The binder covers a mostly helical face of an AcrR family transcriptional regulator from Nocardioides, where a cluster of charged side chains lies beside a more hydrophobic stretch. It is a 63-residue minibinder that meets this surface with its first two helices. All structures here, and every gain, loss or tie, are computational estimates rather than measurements.

Target sequence: MSRTAGRPRRAGISRAVLDAAVELVARDGYRATSLDDIARASGVAKTTVYRRWESKGALVAAALLDRLGDLPGVTGESDLRATVAWLAGAASRPDVHALLLGVLAETTDSELRSELRAQVRAPFVAALAQGWGVDPASAATAFDLVVGTLLFRSAGSEPVEPRLVTDLTDLVVGYLVDQRRGT

Starting binder sequence: MSEKEEAIRKFAFRAMRIAAIRALNGEDGEEIEDAVDEFYDALDAGDEDKAKELFEKIEELIR

Modelled complex:
């Protein structure tokens, strides 16, 4: 019981910093927001922030993961369908939508790109590859089809209708089944 | 910065990245984050025995 030593240890420090990161990046964009700005807005000491996140990119990637929340998974058809639906809904939420736009404009930044690849893309691609028995390249194609379609709709402020979620999931599932090794 | 201090920082950074990924999967990344906070508190206090205990706890959590 690591949290029984007379006081509960809260996620409040990380929560405060992640919330500040979301707010500032959504408002001002990734490039215009510094780690010092985030620390100041969060009320958390700079040294505390620097000890937890290696870089602005690492912090912003963590903030995106925090806002995505509890995903159902990607290793089976029912999990993948639920995850595509969930991401479509999440991309429509104002705070997530604004954060995605603030991040998307700056994906050419090597630090941010590296962290998004490490913390977001790589874990999902690995889970797809393992769960479906496909090459990493095929899993990456599936990931990019889902994320790319949802980002395109979000950037254009186009609705993500239930039919799109169904069609996209069916296409990606069909692709993964066709790419499966050992058949 | 010493090699020891750099190793400590890299360890904490890795733990925080894993905490973020764990939260995405509905797992308790908060326990990892709390342990990292306690670990740095112990290091700041010079409590080497407690810092070692927390290092081992974090290793178990991120395994």
């Amino acid at each position: 019981m690591s949290r029984t030593a007379g006081r509960p240890r809260r996620a409040g420090i990380s929560r405060a910093v992640l919330d500040a990161a979301v707010e500032l990046v959504a408002r001002d964009g990734y490039r215009a927001t510094s780690l010092d700005d985030i620390a100041r807005a969060s009320g958390v000491a700079k040294t505390t922030v620097y000890r937890r996140w290696e870089s602005k990119g690492a912090l912003v990637a963590a903030a995106l993961l925090d806002r995505l929340g509890d995903l159902p998974g990607v290793t089976g058809e029912s999990d993948l369908r639920a995850t595509v639906a969930w991401l479509a809904g999440a991309a429509s939420r104002p705070d997530v939508h604004a954060l995605l736009l603030g991040v998307l404009a700056e994906t050419t930044d090597s630090e941010l790109r590296s962290e998004l690849r490490a913390q977001v893309r790589a874990p999902f691609v690995a889970a797809l590859a393992q769960g479906w028995g496909v090459d990493p390249a095929s899993a990456a194609t599936a990931f990019d089809l889902v994320v790319g379609t949802l980002l395109f709709r979000s950037a254009g402020s186009e609705p993500v209708e239930p039919r799109l979620v169904t069609d996209l999931t069916d296409l990606v599932v069909g692709y993964l089944v066709d790419q499966r090794r050992g058949t | 910065m010493s090699e020891k201090e750099e190793a400590i920082r890299k360890f904490a950074f890795r733990a925080m990245r894993i905490a973020a990924i764990r939260a995405l999967n509905g797992e308790d990344g908060e326990e990892i984050e709390d342990a990292v906070d306690e670990f740095y508190d112990a290091l700041d206090a010079g409590d080497e025995d407690k810092a070692k205990e927390l290092f081992e706890k974090i290793e178990e959590l991120i395994r």

At the start, binder helix 1 runs from F13, against target R51 through E54, to L24, among target L65, L68, L71 and F124. Helix 2 faces target R51 and R52. This is the first working design, and each variant is built on and compared with the working design of the moment.

D37F/Y40R changes two helix 2 residues: D37, salt-bridged to target R52, and Y40, resting against target R51. Taken as a pair, the mutations appear to disfavor binding strongly in the prediction. No reliable complex emerges. Losing an acid and adding a positive charge beside two target arginines could both contribute.

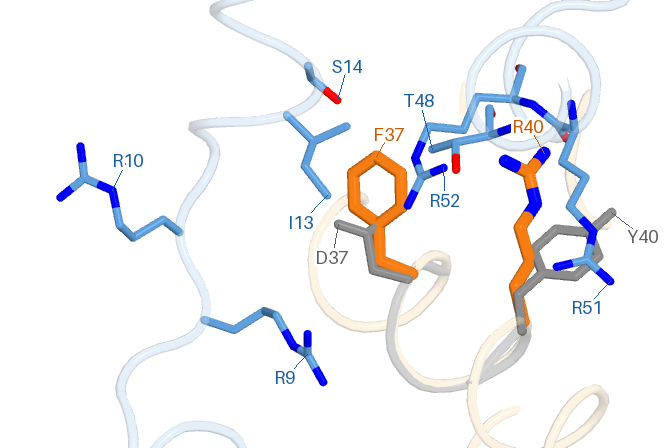
D37F/Y40R overlaid on the earlier pose near target R51 and R52, with old side chains gray, new ones orange and target residues blue. In every panel, a dashed line is a polar contact in that particular model; the text counts only contacts that most of the models share.

In R17K/E33D/D34Q, binder R17 starts out bridging target E54 and E115 and leaning on Q119, while E33 and D34 only graze target S14 and A11. This sequence is predicted to bind much more loosely, with no dependable placement. Lysine keeps the charge but may not span both glutamates as arginine's broad guanidinium does, though the helix 2 mutations could share the blame.

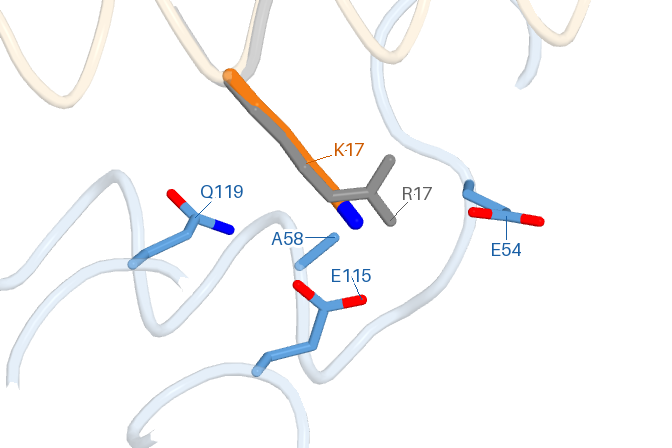
R17K overlaid on the earlier pose, with target E54, E115 and Q119.

A20Y/N25W/D49E replaces binder A20, which touches target A62, along with N25 at the end of helix 1 and D49 in helix 3, neither in lasting contact. The predicted interaction benefits, and this becomes the working design. Y20 hydrogen-bonds to target S14 and lies against L18, W53, A62 and L65. W25 covers target L71, G73, V74, F124 and A127, and binder E33 gains a hydrogen bond to S14. E49 stays off the interface, so the likely source is the aromatic pair burying exposed hydrophobic surface, in unknown shares.

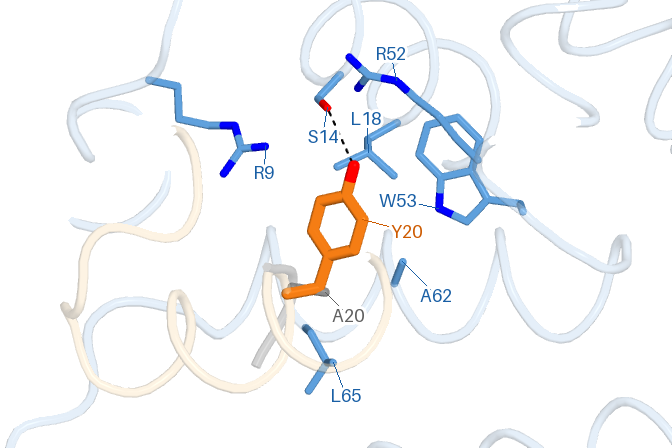
A20Y among target S14, L18, W53, A62 and L65.

A12L/Y40H alters two binder neighbors of target R51: A12 brushes it and Y40 lies against it. Together they appear binding-neutral in the model, and are not kept. H40 still meets R51, while L12 finds no partner and binder F13 loses touch with that arginine. A smaller ring seems adequate at position 40.

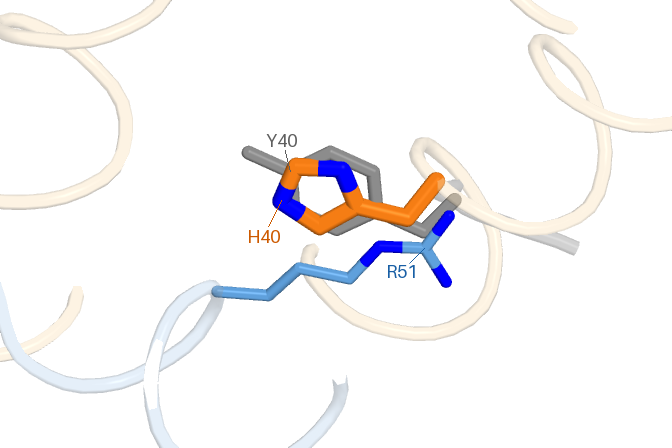
Y40H beside target R51.

M16F/Y20W enlarges binder M16, which contacts target R52, and Y20, with its hydrogen bond to S14 and its hydrophobic surroundings. The sequence is expected to bind far more loosely, and the model cannot settle on an arrangement. Tryptophan lacks the tyrosine hydroxyl and may be too wide for the site, but M16F is not excluded.

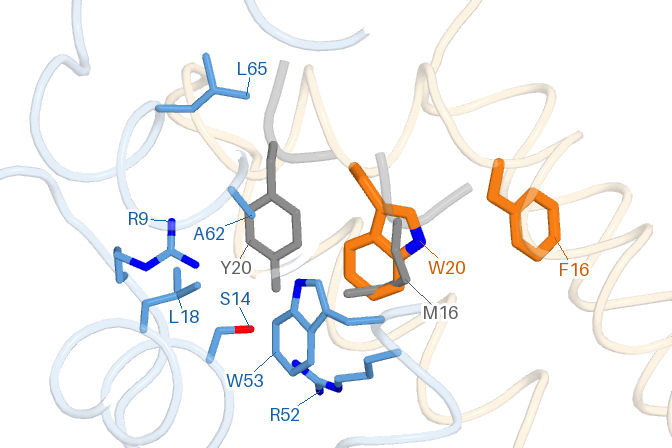
M16F/Y20W overlaid on the earlier pose, with target S14, L18, R52 and W53.

I21R/G26H changes binder I21, seated on target Q119 and P123, and loop residue G26, at the fringe of target D70. The computed interaction suffers badly, leaving no trustworthy complex. A long charged side chain is plausibly a poor substitute for compact isoleucine against a proline ring, and replacing glycine may also strain the turn.

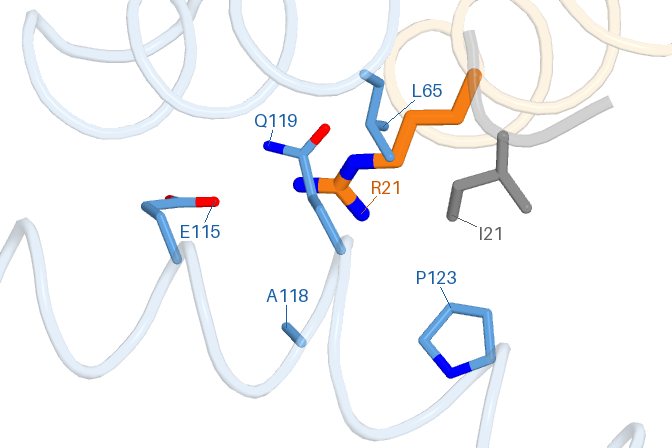
I21R overlaid on the earlier pose, with target L65, Q119 and P123.

G26A/E30R replaces the same glycine near target D70, plus binder E30, which lies against target R10. In combination they are predicted to disfavor binding heavily. With no credible pose to inspect, the simplest inference is repulsion between the new arginine and target R10, though the loop change may matter.

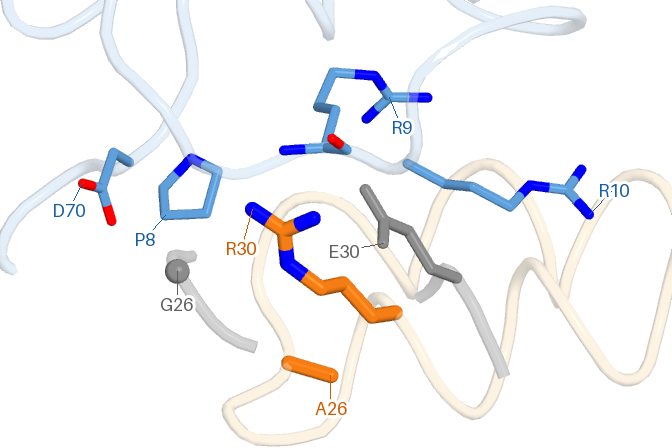
G26A/E30R overlaid on the earlier pose, with target R9, R10 and D70.

In R9F/D37E, binder R9 has only a glancing contact with target Y50, whereas D37 now bridges target R10 and R52. The sequence is modelled as binding much more loosely, without a well-defined position. Glutamate preserves the charge, so either its extra length misplaces the carboxylate or binder R9 matters more than its contacts suggest.

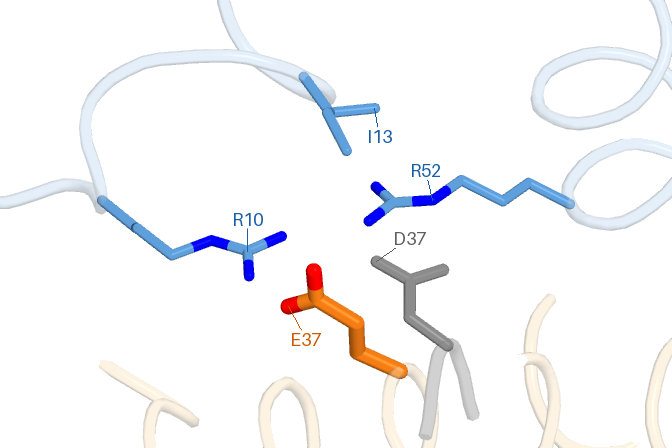
D37E overlaid on the earlier pose, with target R10, I13 and R52.

K10R/R17L combines a conservative swap at binder K10, which has no stable target partner, with replacement of the arginine bridging target E54 and E115. The predicted interaction suffers severely, and no convincing complex forms. Leucine cannot pair with either glutamate, making R17L the likelier cause.

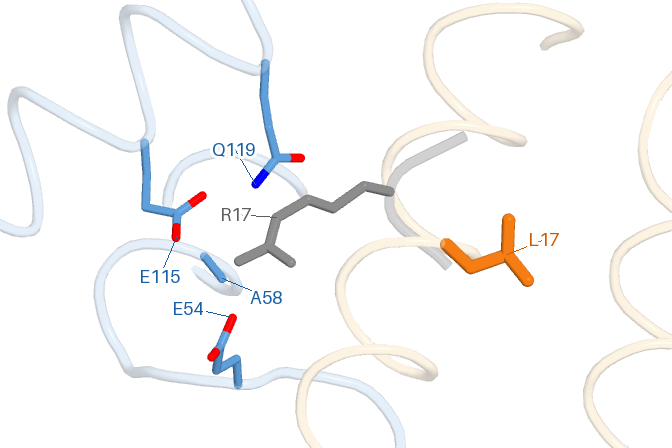
R17L overlaid on the earlier pose, with target E54, E115 and Q119.

L24Y/G26K/E30Q changes binder L24, whose side chain sits among target L65, L68, L71 and F124 while its backbone hydrogen-bonds to that of D70 and L71. G26 skirts target D70, and E30 meets target R10. Jointly the mutations appear to disfavor binding greatly in the prediction. Y24 reaches target G69 but loses F124 and the backbone bond to D70, and binder Y20 leaves L18. K26 lies along target D70 and L71, and Q30 barely reaches R10. The bulky ring may disturb the backbone pairing, and the other two mutations make the binder more positive near an arginine-rich segment.

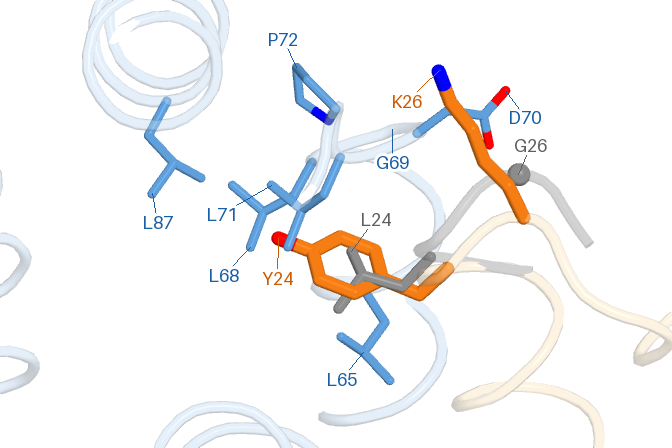
L24Y/G26K beside target L65, L68, G69, D70 and L71.

K10R/Y20R pairs the swap at noncontacting binder K10 with replacement of the tyrosine tucked among target S14, L18, W53, A62 and L65. This sequence is predicted to bind more loosely. Binder R20 keeps target W53 and hydrogen-bonds to the R52 backbone, but gives up the rest, and binder I21 loses Q119. Position 10 still touches nothing steadily, so the lost ring probably explains the decline.

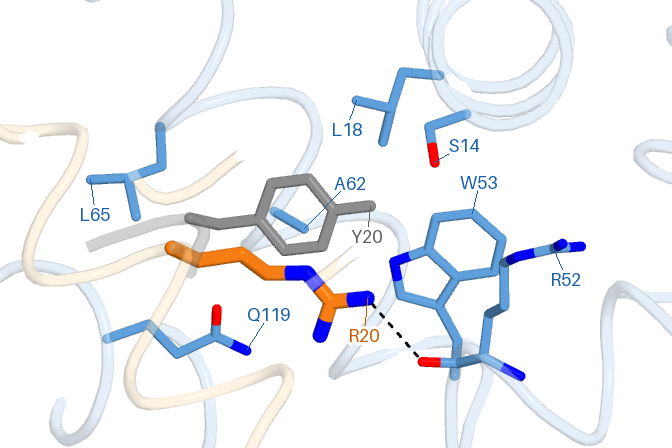
Y20R near target S14, L18, R52, W53 and A62.

R17E/I21N/L24G alters three helix 1 contacts: R17 with target E54 and E115, I21 with Q119 and P123, and L24 with the leucine-rich patch. The modelled interaction suffers greatly. Binder E17 hydrogen-bonds to target Q119 but sits close to both glutamates, N21 retains only P123, and G24 keeps only a backbone bond to L71. Charge repulsion is an obvious candidate, perhaps compounded by thinner packing and glycine's weak helix preference.

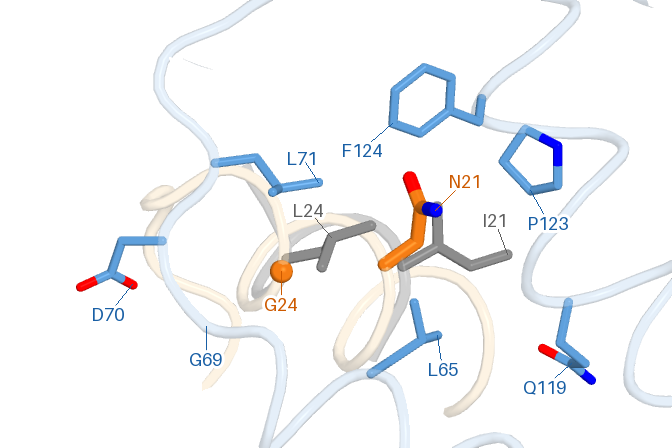
I21N/L24G with target L65, L71, Q119, P123 and F124.

M16Y/G26N replaces binder M16, against target R52, and G26, at the edge of target D70. Taken together, they appear binding-neutral in the prediction, and the working design stands. Y16 keeps R52 and N26 settles against D70, while binder Y20 loses L18 and L24 loses its backbone bond to D70. Glycine therefore seems dispensable at 26, and tolerance of a ring at 16 points toward Y20W as the trouble in M16F/Y20W.

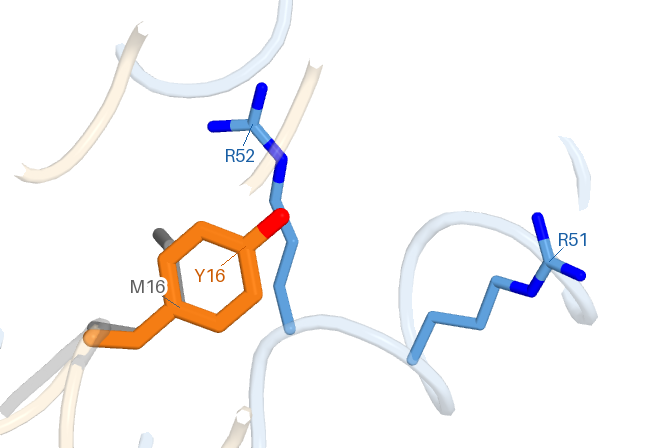
M16Y beside target R51 and R52.

L24A/D41W shortens the binder leucine lying among target L65, L68, L71 and F124, and replaces D41, a helix 2 residue without a lasting target contact. The sequence is predicted to bind more tightly and becomes the working design. A24 keeps L65 and the backbone bonds to D70 and L71, W41 makes no persistent contact, and binder Y20 loses L18. The contacts do not explain the gain. Alanine may let the backbones meet more comfortably, or W41 may act through the binder's own structure.

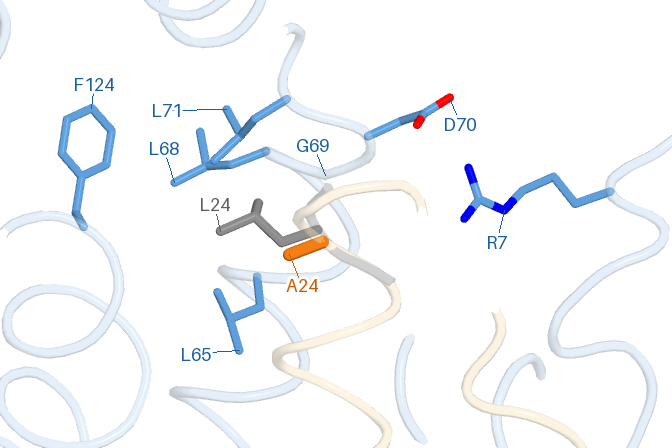
L24A with target L65, L68, D70, L71 and F124.

A12G/M16Y/Y40W changes binder A12, just within reach of target R51, M16 on R52, and Y40 on R51. The predicted interaction is essentially unaffected, so none is retained. G12 loses its marginal contact, Y16 touches both arginines, and W40 stays on R51. Larger rings seem to fit here without adding much.

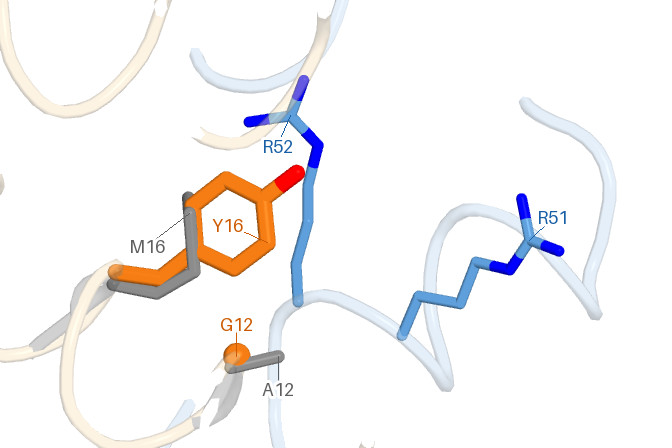
A12G/M16Y near target R51 and R52.

M16Y/E30D/Y40W makes the same replacements of binder M16 and Y40, beside target R52 and R51, and shortens E30, which rests on target R10. As a set they appear binding-neutral in the model and are left behind. The rings sit as before, D30 only brushes target R9 and A11, and binder E33 gains R52 while Y20 loses A62. Retaining the negative charge at 30 may matter more than the exact contact.

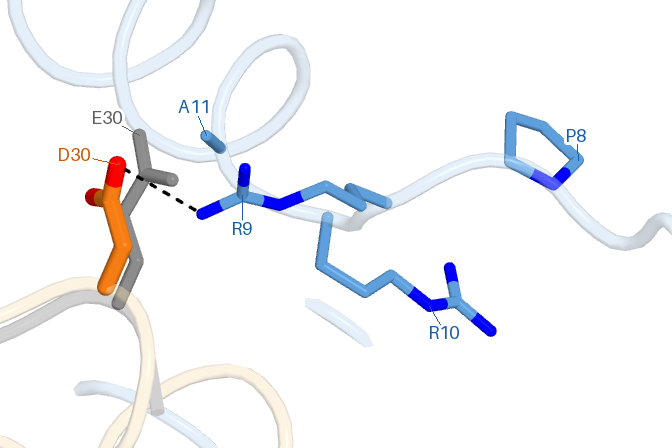
E30D near target R9, R10 and A11.

A19D/A24L/Y40Q changes binder A19, which has no regular target contact, A24, beside target L65 and the D70–L71 backbone, and Y40, on target R51. The sequence is expected to bind far more loosely, and its placement is unreliable. Leucine at 24 was compatible with earlier complexes, so suspicion falls more on aspartate destabilizing helix 1 or on the missing ring at 40.

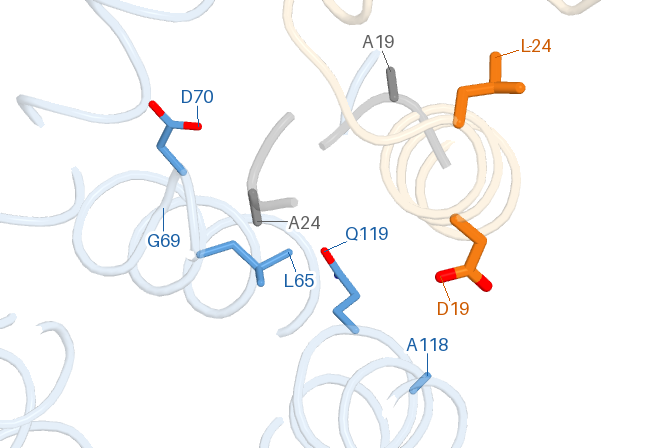
A19D/A24L overlaid on the earlier pose, with target L65, G69 and D70.

R9L/M16Y replaces binder R9, which grazes target Y50, and M16, against target R52. The computed interaction suffers sharply, with no dependable complex. M16Y appeared in three neutral variants, which implicates R9L and echoes the result for R9F/D37E. The faint contact does not explain this sensitivity; the arginine may support the binder's fold or charge balance.

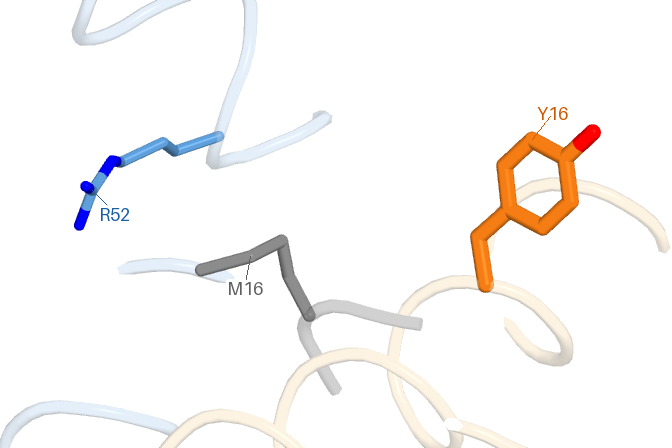
M16Y overlaid on the earlier pose beside target R52.

The best design overall carries A20Y/L24A/N25W/D41W/D49E. It is predicted to bind far better than the start, with a confidently modelled interface.

Final binder sequence: MSEKEEAIRKFAFRAMRIAYIRAAWGEDGEEIEDAVDEFYWALDAGDEEKAKELFEKIEELIR

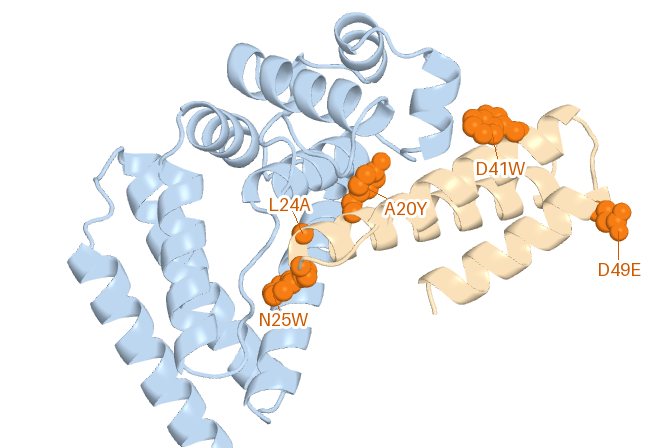
The final complex, with the target pale blue, the binder pale orange and side chains that differ from the start as orange spheres.

The predictions favor a binder whose helix 1 matches each patch in turn: F13 against target R51 through E54, arginine at 17 between E54 and E115, tyrosine at 20 reaching S14 and W53, and isoleucine at 21 on L65, Q119 and P123. At the helix end, they favor alanine at 24, with its backbone paired to target D70 and L71, and tryptophan at 25 over V74, F124 and A127. On helix 2, they favor acids at 30, 33, 37 and 44 facing target R10, R52 and R51, and a ring at 40. Binder position 16 accepts methionine or tyrosine, and 26 accepts glycine or asparagine.

Since mutations always came in groups, the cautions are inferences. The predictions argue against replacing binder R17, Y20 or D37, even with similar residues, and against a polar side chain at 21, tyrosine or glycine at 24, a hydrophobic residue at 9, or added positive charge facing the target's arginines.